Mutating a nanobody against an NlpC/P60 family protein

The target was an NlpC/P60 family protein from Oceanithermus sp.

Target sequence: LTPEAFFARALAPLGRPYGWGGLTPEGPGLDCSRFVQDVFKVFGYRLPRDASAQCAATRAAIAFDAGEPHEARARKLAELDAGPALLCMPGHVMLYLGSVDGDHHAVHAFWAYKRQENGGEVTVPVRRVVVTSLDLGRGTDAGSLLERLTSVNLL

Starting nanobody, numbered sequentially along the chain: QVQLQESGGGLEQAGDSLRLSCAASGLTYSSGMMGWFRQAPGKEREFVAYILSGFGITYYTNSVKGRFTISRDNAKNTVYLQMNSLKPEDTAVYYCARADVMILSDEEEDFDYWGQGTQVTVSS

Backbone model:
């Protein structure tokens, strides 16, 4: 498993529809944990179906306290010296892509996020496999993706 | 608020080159998908090119491949469209667009923010 092979496989399904439980009205789709499962299956890993089970079955290399501020989390993540990693949070799992131009990134099958717009927060649907900065959502009630992590796990 | 400002449009002759710029301000995150669309008189707005920041992934509509190059300067939050070998068919208002999430999409509904546009006119 090389970084190039992982990167290529993880990005291949970009734009594919999100499906709760792996289904859409038009047929099979990807939810967050099915996406992760499918990527690592190619490399011989047999991860559990559910996001929480995937995170329980992999090694937490970084654990975050709930109140840990964004910058402290970013510093811990920047020190990670390892291969492919899962980004774990309640109800969601993502694949870490590393730091690009000083920003940490993930690829994931993603339902929606919140952003500040014209006097309030709005929910922005995604419903597809996307790449996001872990800064996404910063300044909102939910916090950034980075602020929502419970752990970073290695296979 | 995110604002996109295009510049660099003008009047050119066929075969000439022109570089468009799009400066982004109000960004919470520098990463994202940046693209160019264009609208010729009496036509629907159509996709030209996009770039996914930091990943070296670019994509072009077929009519501009080999002639146009999209590029980015992260330090200035600026995206460029270098247009070489201009044709009269390239005459349009060119719009810069941005999406906060990165997908491989040429659909305008997948972009969240839009500039006001800059006119490019190419005479024969």
């Amino acid at each position: 498993l090389t970084p190039e092979a992982f990167f290529a496989r993880a990005l291949a399904p970009l734009g594919r529809p999100y499906g709760w439980g792996g289904l859409t009205p038009e047929g099979p789709g990807l939810d967050c944990s099915r996406f992760v499962q499918d990527v690592f299956k190619v490399f011989g890993y047999r991860l559990p179906r559910d996001a929480s089970a995937q995170c329980a079955a992999t090694r937490a290399a970084i654990a975050f306290d709930a109140g840990e501020p964004h910058e402290a989390r970013a510093r811990k993540l920047a020190e990670l010296d390892a291969g492919p990693a899962l980004l774990c949070m309640p109800g969601h799992v993502m694949l870490y892509l590393g730091s690009v131009d000083g920003d940490h990134h993930a690829v994931h099958a993603f339902w929606a996020y919140k952003r500040q717009e014209n006097g309030g927060e709005v929910t922005v649907p995604v419903r597809r496999v996307v790449v996001t900065s872990l800064d996404l959502g910063r300044g909102t009630d939910a916090g950034s993706l980075l602020e929502r992590l419970t752990s970073v796990n290695l296979l | 608020q995110v604002q996109l400002q295009e510049s660099g449009g003008g009047l050119e002759q066929a075969g000439d080159s022109l570089r468009l710029s799009c400066a982004a301000s109000g960004l919470t995150y520098s990463s994202g998908m940046m693209g160019w669309f264009r609208q010729a008189p009496g036509k629907e707005r159509e996709f030209v090119a996009y770039i996914l920041s930091g990943f070296g992934i670019t994509y072009y509509t077929n009519s501009v491949k080999g002639r146009f190059t999209i590029s980015r300067d992260n330090a200035k939050n600026t995206v460029y469209l270098q247009m070489n070998s201009l044709k009269p068919e390239d005459t349009a208002v060119y719009y810069c667009a941005r999406a906060d999430v990165m997908i491989l999409s040429d659909e305008e509904e997948d972009f969240d923010y839009w500039g006001q546009g800059t006119q490019v006119t190419v005479s024969s």

All structures and binding effects described here were predicted by a model, not measured in a lab.

The first mutant was T28Q+F55G+D110G. The nanobody's T28 grazed target R138, F55 in CDR2 lay against target L97, V100, H105 and V131, and D110 in CDR3 formed a salt bridge with target R128. Computed binding went down, so the starting design remained the running best. Q28 reached target R115 and Q116, but neither glycine held a steady contact. Giving up an aromatic ring and a charge pair probably outweighed the new contacts.

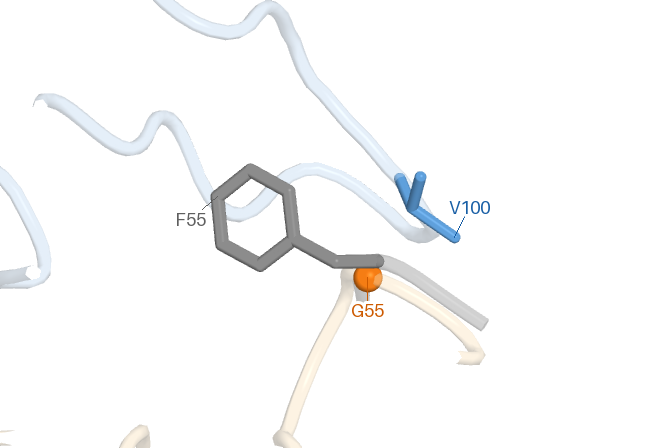
F55G near target V100, with the old binder laid onto the new pose; in close-ups the old side chain is gray, the new one orange and the target blue. Throughout, dashed lines are the polar contacts of just the one model drawn; the text follows the consensus of the predictions, so the two can differ.

Next came L104Y, in CDR3, where the leucine rested on target L14. This brought a predicted gain and became the running best. Tyrosine kept the L14 contact and added a hydrogen bond to the backbone of target L11, while neighbouring I103 picked up target G15. A long side chain with a polar tip seems to suit this spot, since it can pack and hydrogen bond at once.

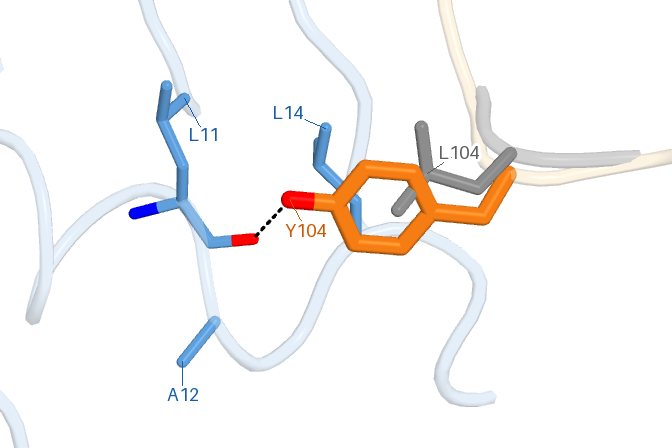
L104Y with target L11, A12 and L14.

I103L changed that neighbour, which sat against target G15 and V130. Computed binding went up, and the mutation was carried forward. Leucine still touched G15 but traded V130 for target R128. It branches further from the backbone than isoleucine, which may have let it settle better along the arginine's hydrocarbon stem.

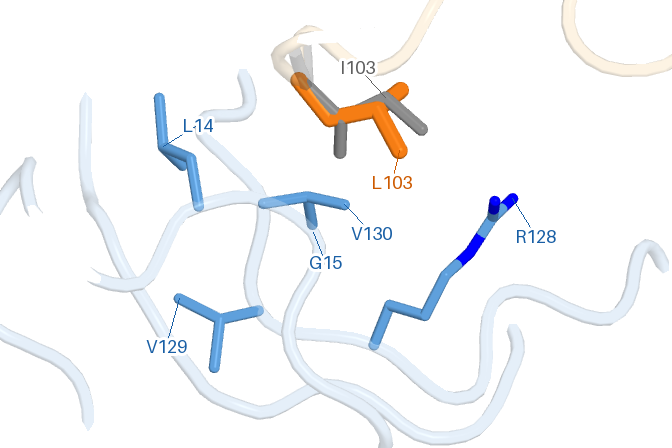
I103L with target L14, G15, R128, V129 and V130.

Y104S replaced the tyrosine that spanned target L11 and L14. The result was a predicted loss. Serine only brushed L14 and made no bond to L11. It has a hydroxyl too, but apparently on too short an arm.

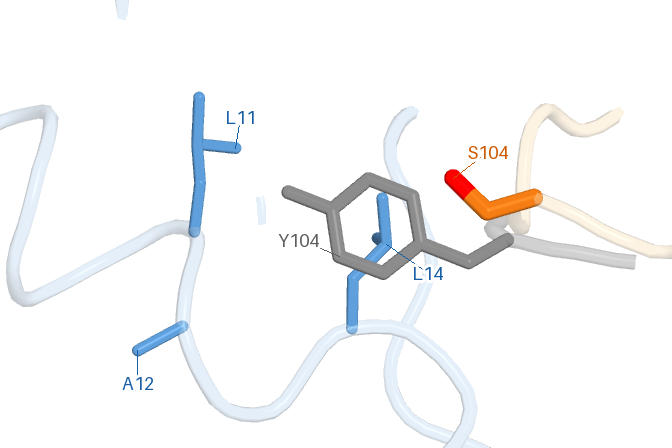
Y104S with target L11, A12 and L14.

M102Y altered a CDR3 methionine that packed against V131, in a target strand, and shared a backbone-to-backbone hydrogen bond with it. Computed binding fell sharply. Yet tyrosine kept both interactions and added packing and a hydrogen bond with target H105. The contacts do not explain the loss, though a rigid ring may fit poorly where a flexible chain lay.

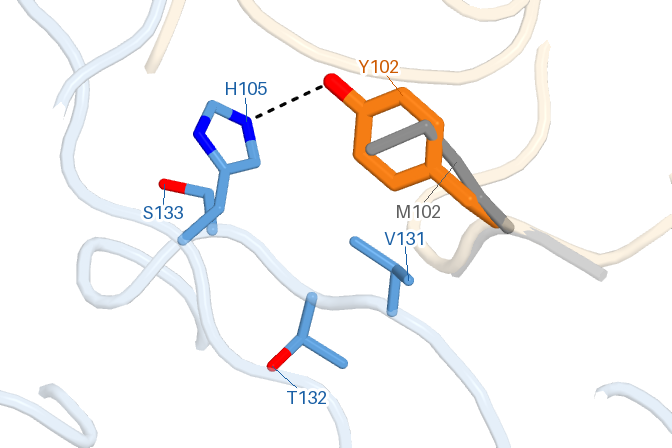
M102Y with target H105, V131, T132 and S133.

M102V put a smaller side chain at the same site against target V131. It gave a large predicted loss. Valine preserved the backbone bond and the packing, but the nanobody's F55 came off target H105, and its L103 shifted from target G15 to V130. The short, branched residue may have disturbed the fit around it.

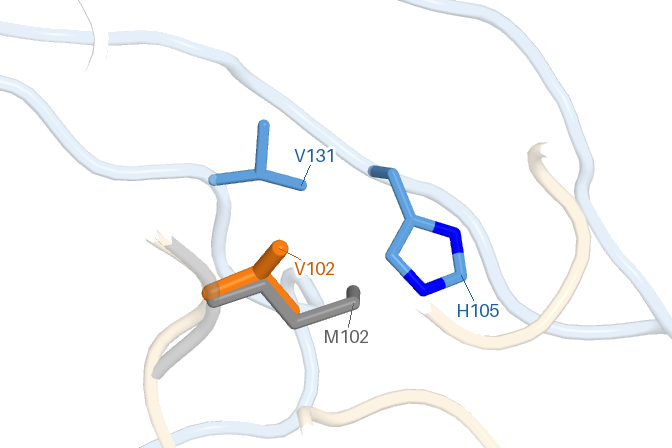
M102V with target H105 and V131.

M102I tried a residue closer to methionine in size, again facing target V131. Computed binding went down, though less steeply than with valine, and M102 stayed. Both interactions with V131 survived, so the contacts offer little explanation. Taken together, the three replacements suggest that this site prefers a slim, flexible, unbranched side chain.

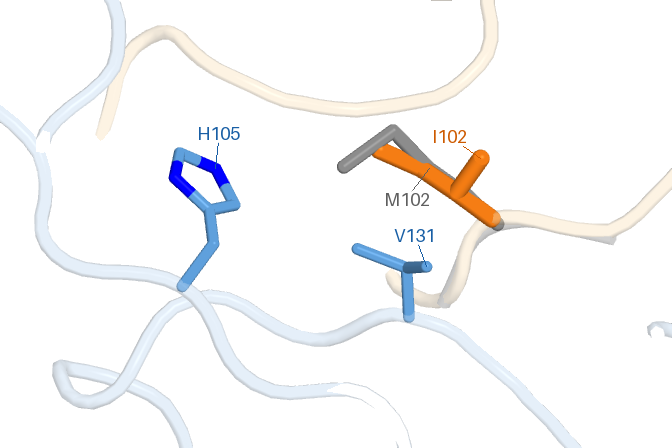
M102I with target H105 and V131.

G54Q+F55M+D100P touched two loops. In CDR2, G54 skimmed target V100 and F55 lay on target L97, H105 and V131, while D100 in CDR3 paired with target R115. The combination was a predicted loss. Q54 packed against target V100 and H105, M55 against L11 and V131, and P100 against Y113 and L136. However, the D100 salt bridge was gone, as were the hydrogen bonds from Y104 to target L11 and from framework N74 to target D101. The new packing may not have repaid those polar contacts.

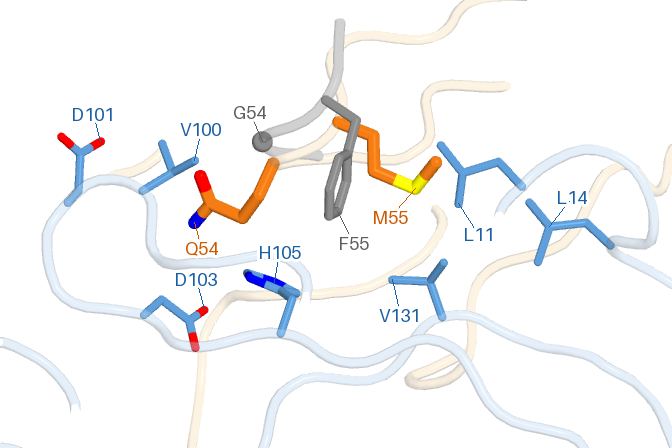
F55M and G54Q with target L11, L14, V100, D101, D103, H105 and V131.

Y29F+L52F+S53Y followed. Y29 in CDR1 rested on target S133, D135 and L136, whereas in CDR2, L52 hardly reached target L14 and S53 hardly reached target H105. Computed binding rose, and all three mutations entered the running best. F29 kept the same partners and F52 now packed against L14. Y53 covered target V100, D103 and H105 and hydrogen bonded to D103, and the nanobody's L103 regained target V130. Filling two loose spots with aromatic rings is a plausible reason, but no mutation was tested alone.

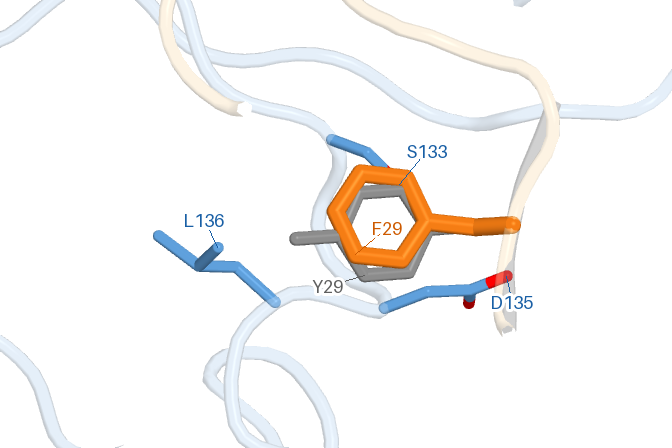
Y29F with target S133, D135 and L136.

Y104M returned to the tyrosine that lay on target L14 and bonded to the L11 backbone. A predicted loss followed. Methionine managed the packing, but it has no donor for the hydrogen bond, which was probably the missing piece.

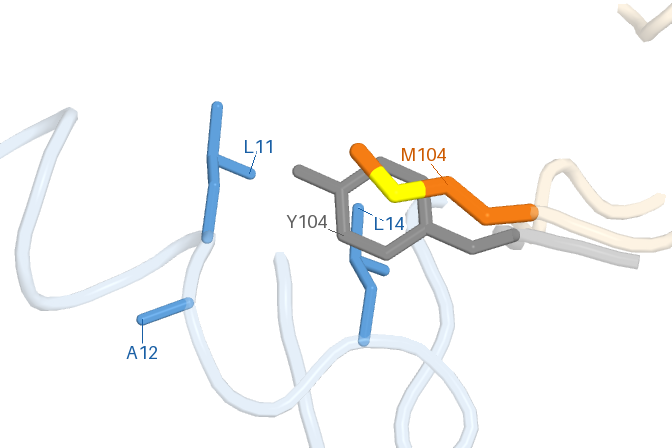
Y104M with target L11, A12 and L14.

In F29I+G54V+D110F, the outgoing residues were the ring on target S133, D135 and L136, the glycine near target V100, and the aspartate paired with target R128. Computed binding dropped. I29 found no lasting contact, V54 only grazed target L97, and F110 lay against R128 with no charge to offer it. The nanobody's S31 also lost target H105, and Y53 lost its bond to target D103. Losing the ring or the salt bridge could each have contributed.

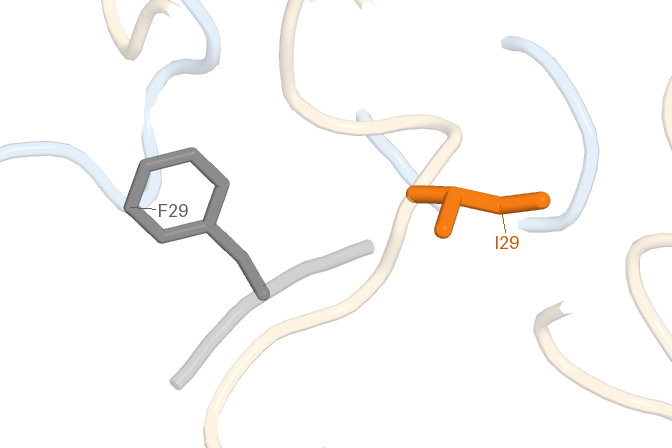
F29I, with the old binder laid onto the new pose and no target residue close enough to draw.

Y113W changed the nanobody's own Y113, at the end of CDR3, which hydrogen bonded to target R115. Computed binding stayed about the same, and the running best kept its tyrosine. Tryptophan packed against the arginine instead, perhaps swapping one modest interaction for another.

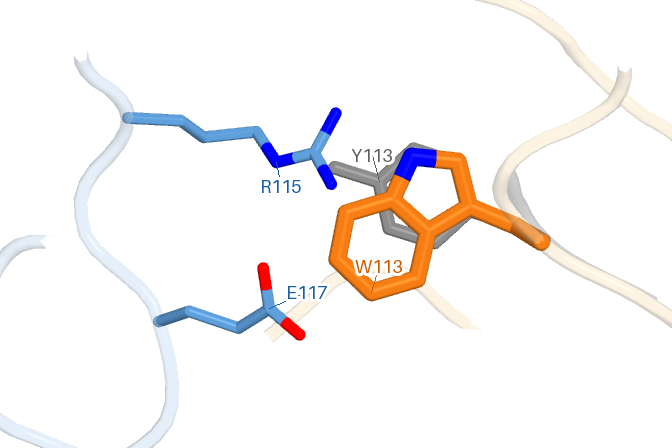
Y113W with target R115 and E117.

G54I added bulk where glycine had just skimmed target V100. There was no clear predicted change, and it was not adopted. Isoleucine packed against target V100 and H105, but adjacent F55 lost those two and V131 while gaining L11. The two side chains seemed to compete for one surface.

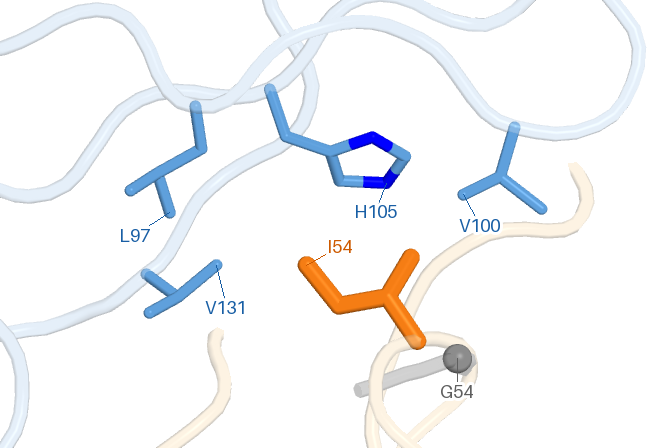
G54I with target L97, V100, H105 and V131.

F55Y+D100E+Y104L involved the ring on target L97, V100, H105 and V131, the salt bridge to target R115, and the tyrosine on target L11 and L14. The predicted loss was large. Y55 only brushed L97 and V100, E100 touched target L136 and formed no salt bridge, and L104 kept just the L14 packing. F29 and S31 lost contacts too. Reversing L104Y likely cost something, and the added hydroxyl at 55 or the longer acid at 100 may have added to it.

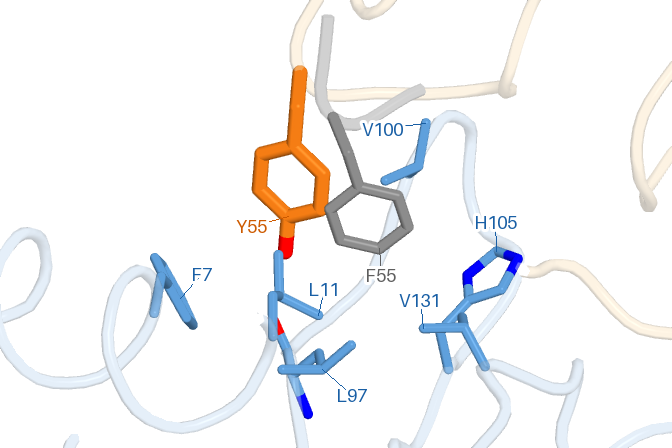
F55Y with target F7, L11, L97, V100, H105 and V131.

Y113D put an acid in place of the nanobody tyrosine that bonded to target R115. Computed binding held roughly level, so the running best stood. D113 formed a salt bridge with R115, but the nanobody's D112 lost its own, and its R98 ended up near that like-charged target arginine. The bridge appears to have simply changed hands.

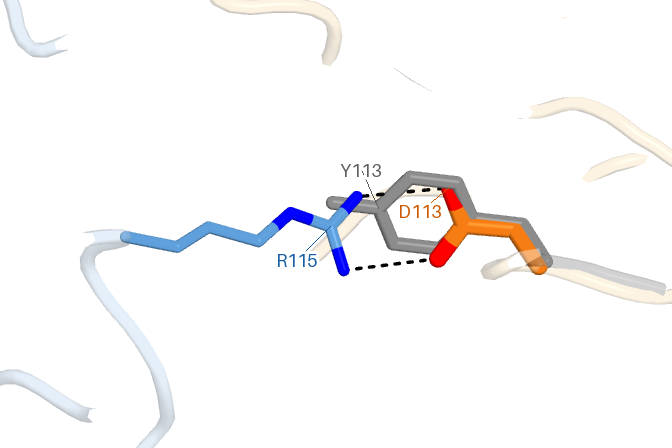
Y113D with target R115.

Y104R exchanged the tyrosine on target L11 and L14 for a long, charged residue. Computed binding was essentially unchanged, and tyrosine was retained. Arginine reproduced both the L14 packing and the hydrogen bond to the L11 backbone. Since leucine, serine and methionine all lacked that bond and fared worse, reach and a donor seem to matter more here than a ring.

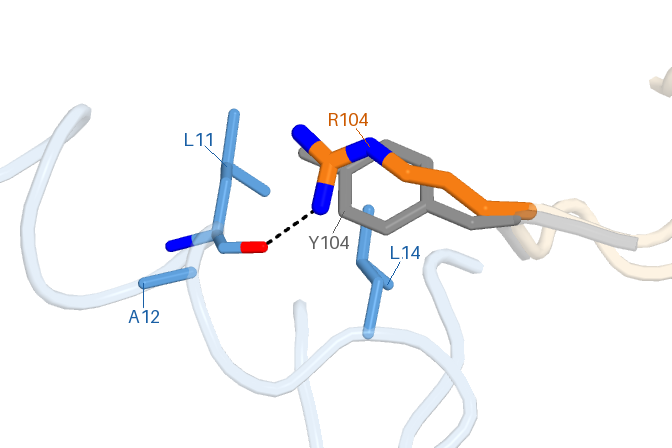
Y104R with target L11, A12 and L14.

The best design overall was Y29F+L52F+S53Y+I103L+L104Y, with a large predicted gain over the start and a confidently modelled interface.

Final sequence: QVQLQESGGGLEQAGDSLRLSCAASGLTFSSGMMGWFRQAPGKEREFVAYIFYGFGITYYTNSVKGRFTISRDNAKNTVYLQMNSLKPEDTAVYYCARADVMLYSDEEEDFDYWGQGTQVTVSS

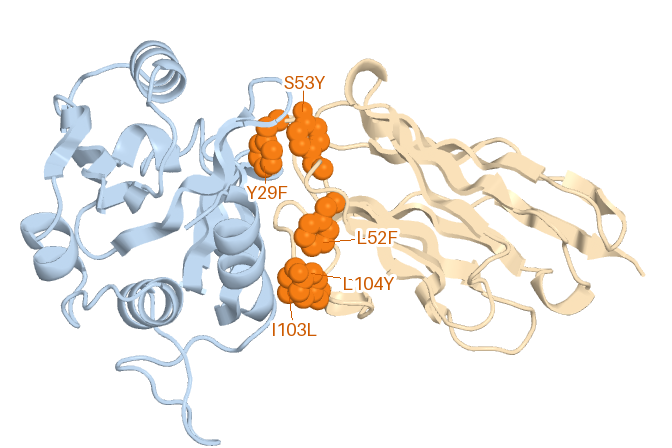
The final complex, with the target pale blue, the nanobody pale orange and the side chains that differ from the start as orange spheres.

Against this target, the predictions favor a CDR3 that lies along the strand containing target V130 and V131. That means V101 on target Y113, V130 and T132, a flexible methionine at 102, and leucine at 103. Position 104 needs a long side chain, such as tyrosine or arginine, that can pack on target L14 and donate a hydrogen bond to the L11 backbone. The best design also paired D100 and D112 with target R115 and D110 with target R128, and it placed aromatic rings at 29, 52, 53 and 55, with S31 and N74 adding hydrogen bonds. Support for those acids and rings is less direct, because they were changed only in combinations, and D112 was never mutated.

The predictions argue against tyrosine, valine or isoleucine at 102, and against short or purely hydrophobic residues at 104. Every combination that replaced F55, D100 or D110 also fared worse. Isoleucine at 54 and tryptophan or aspartate at nanobody position 113 brought no predicted gain, apparently because each new contact displaced an existing one.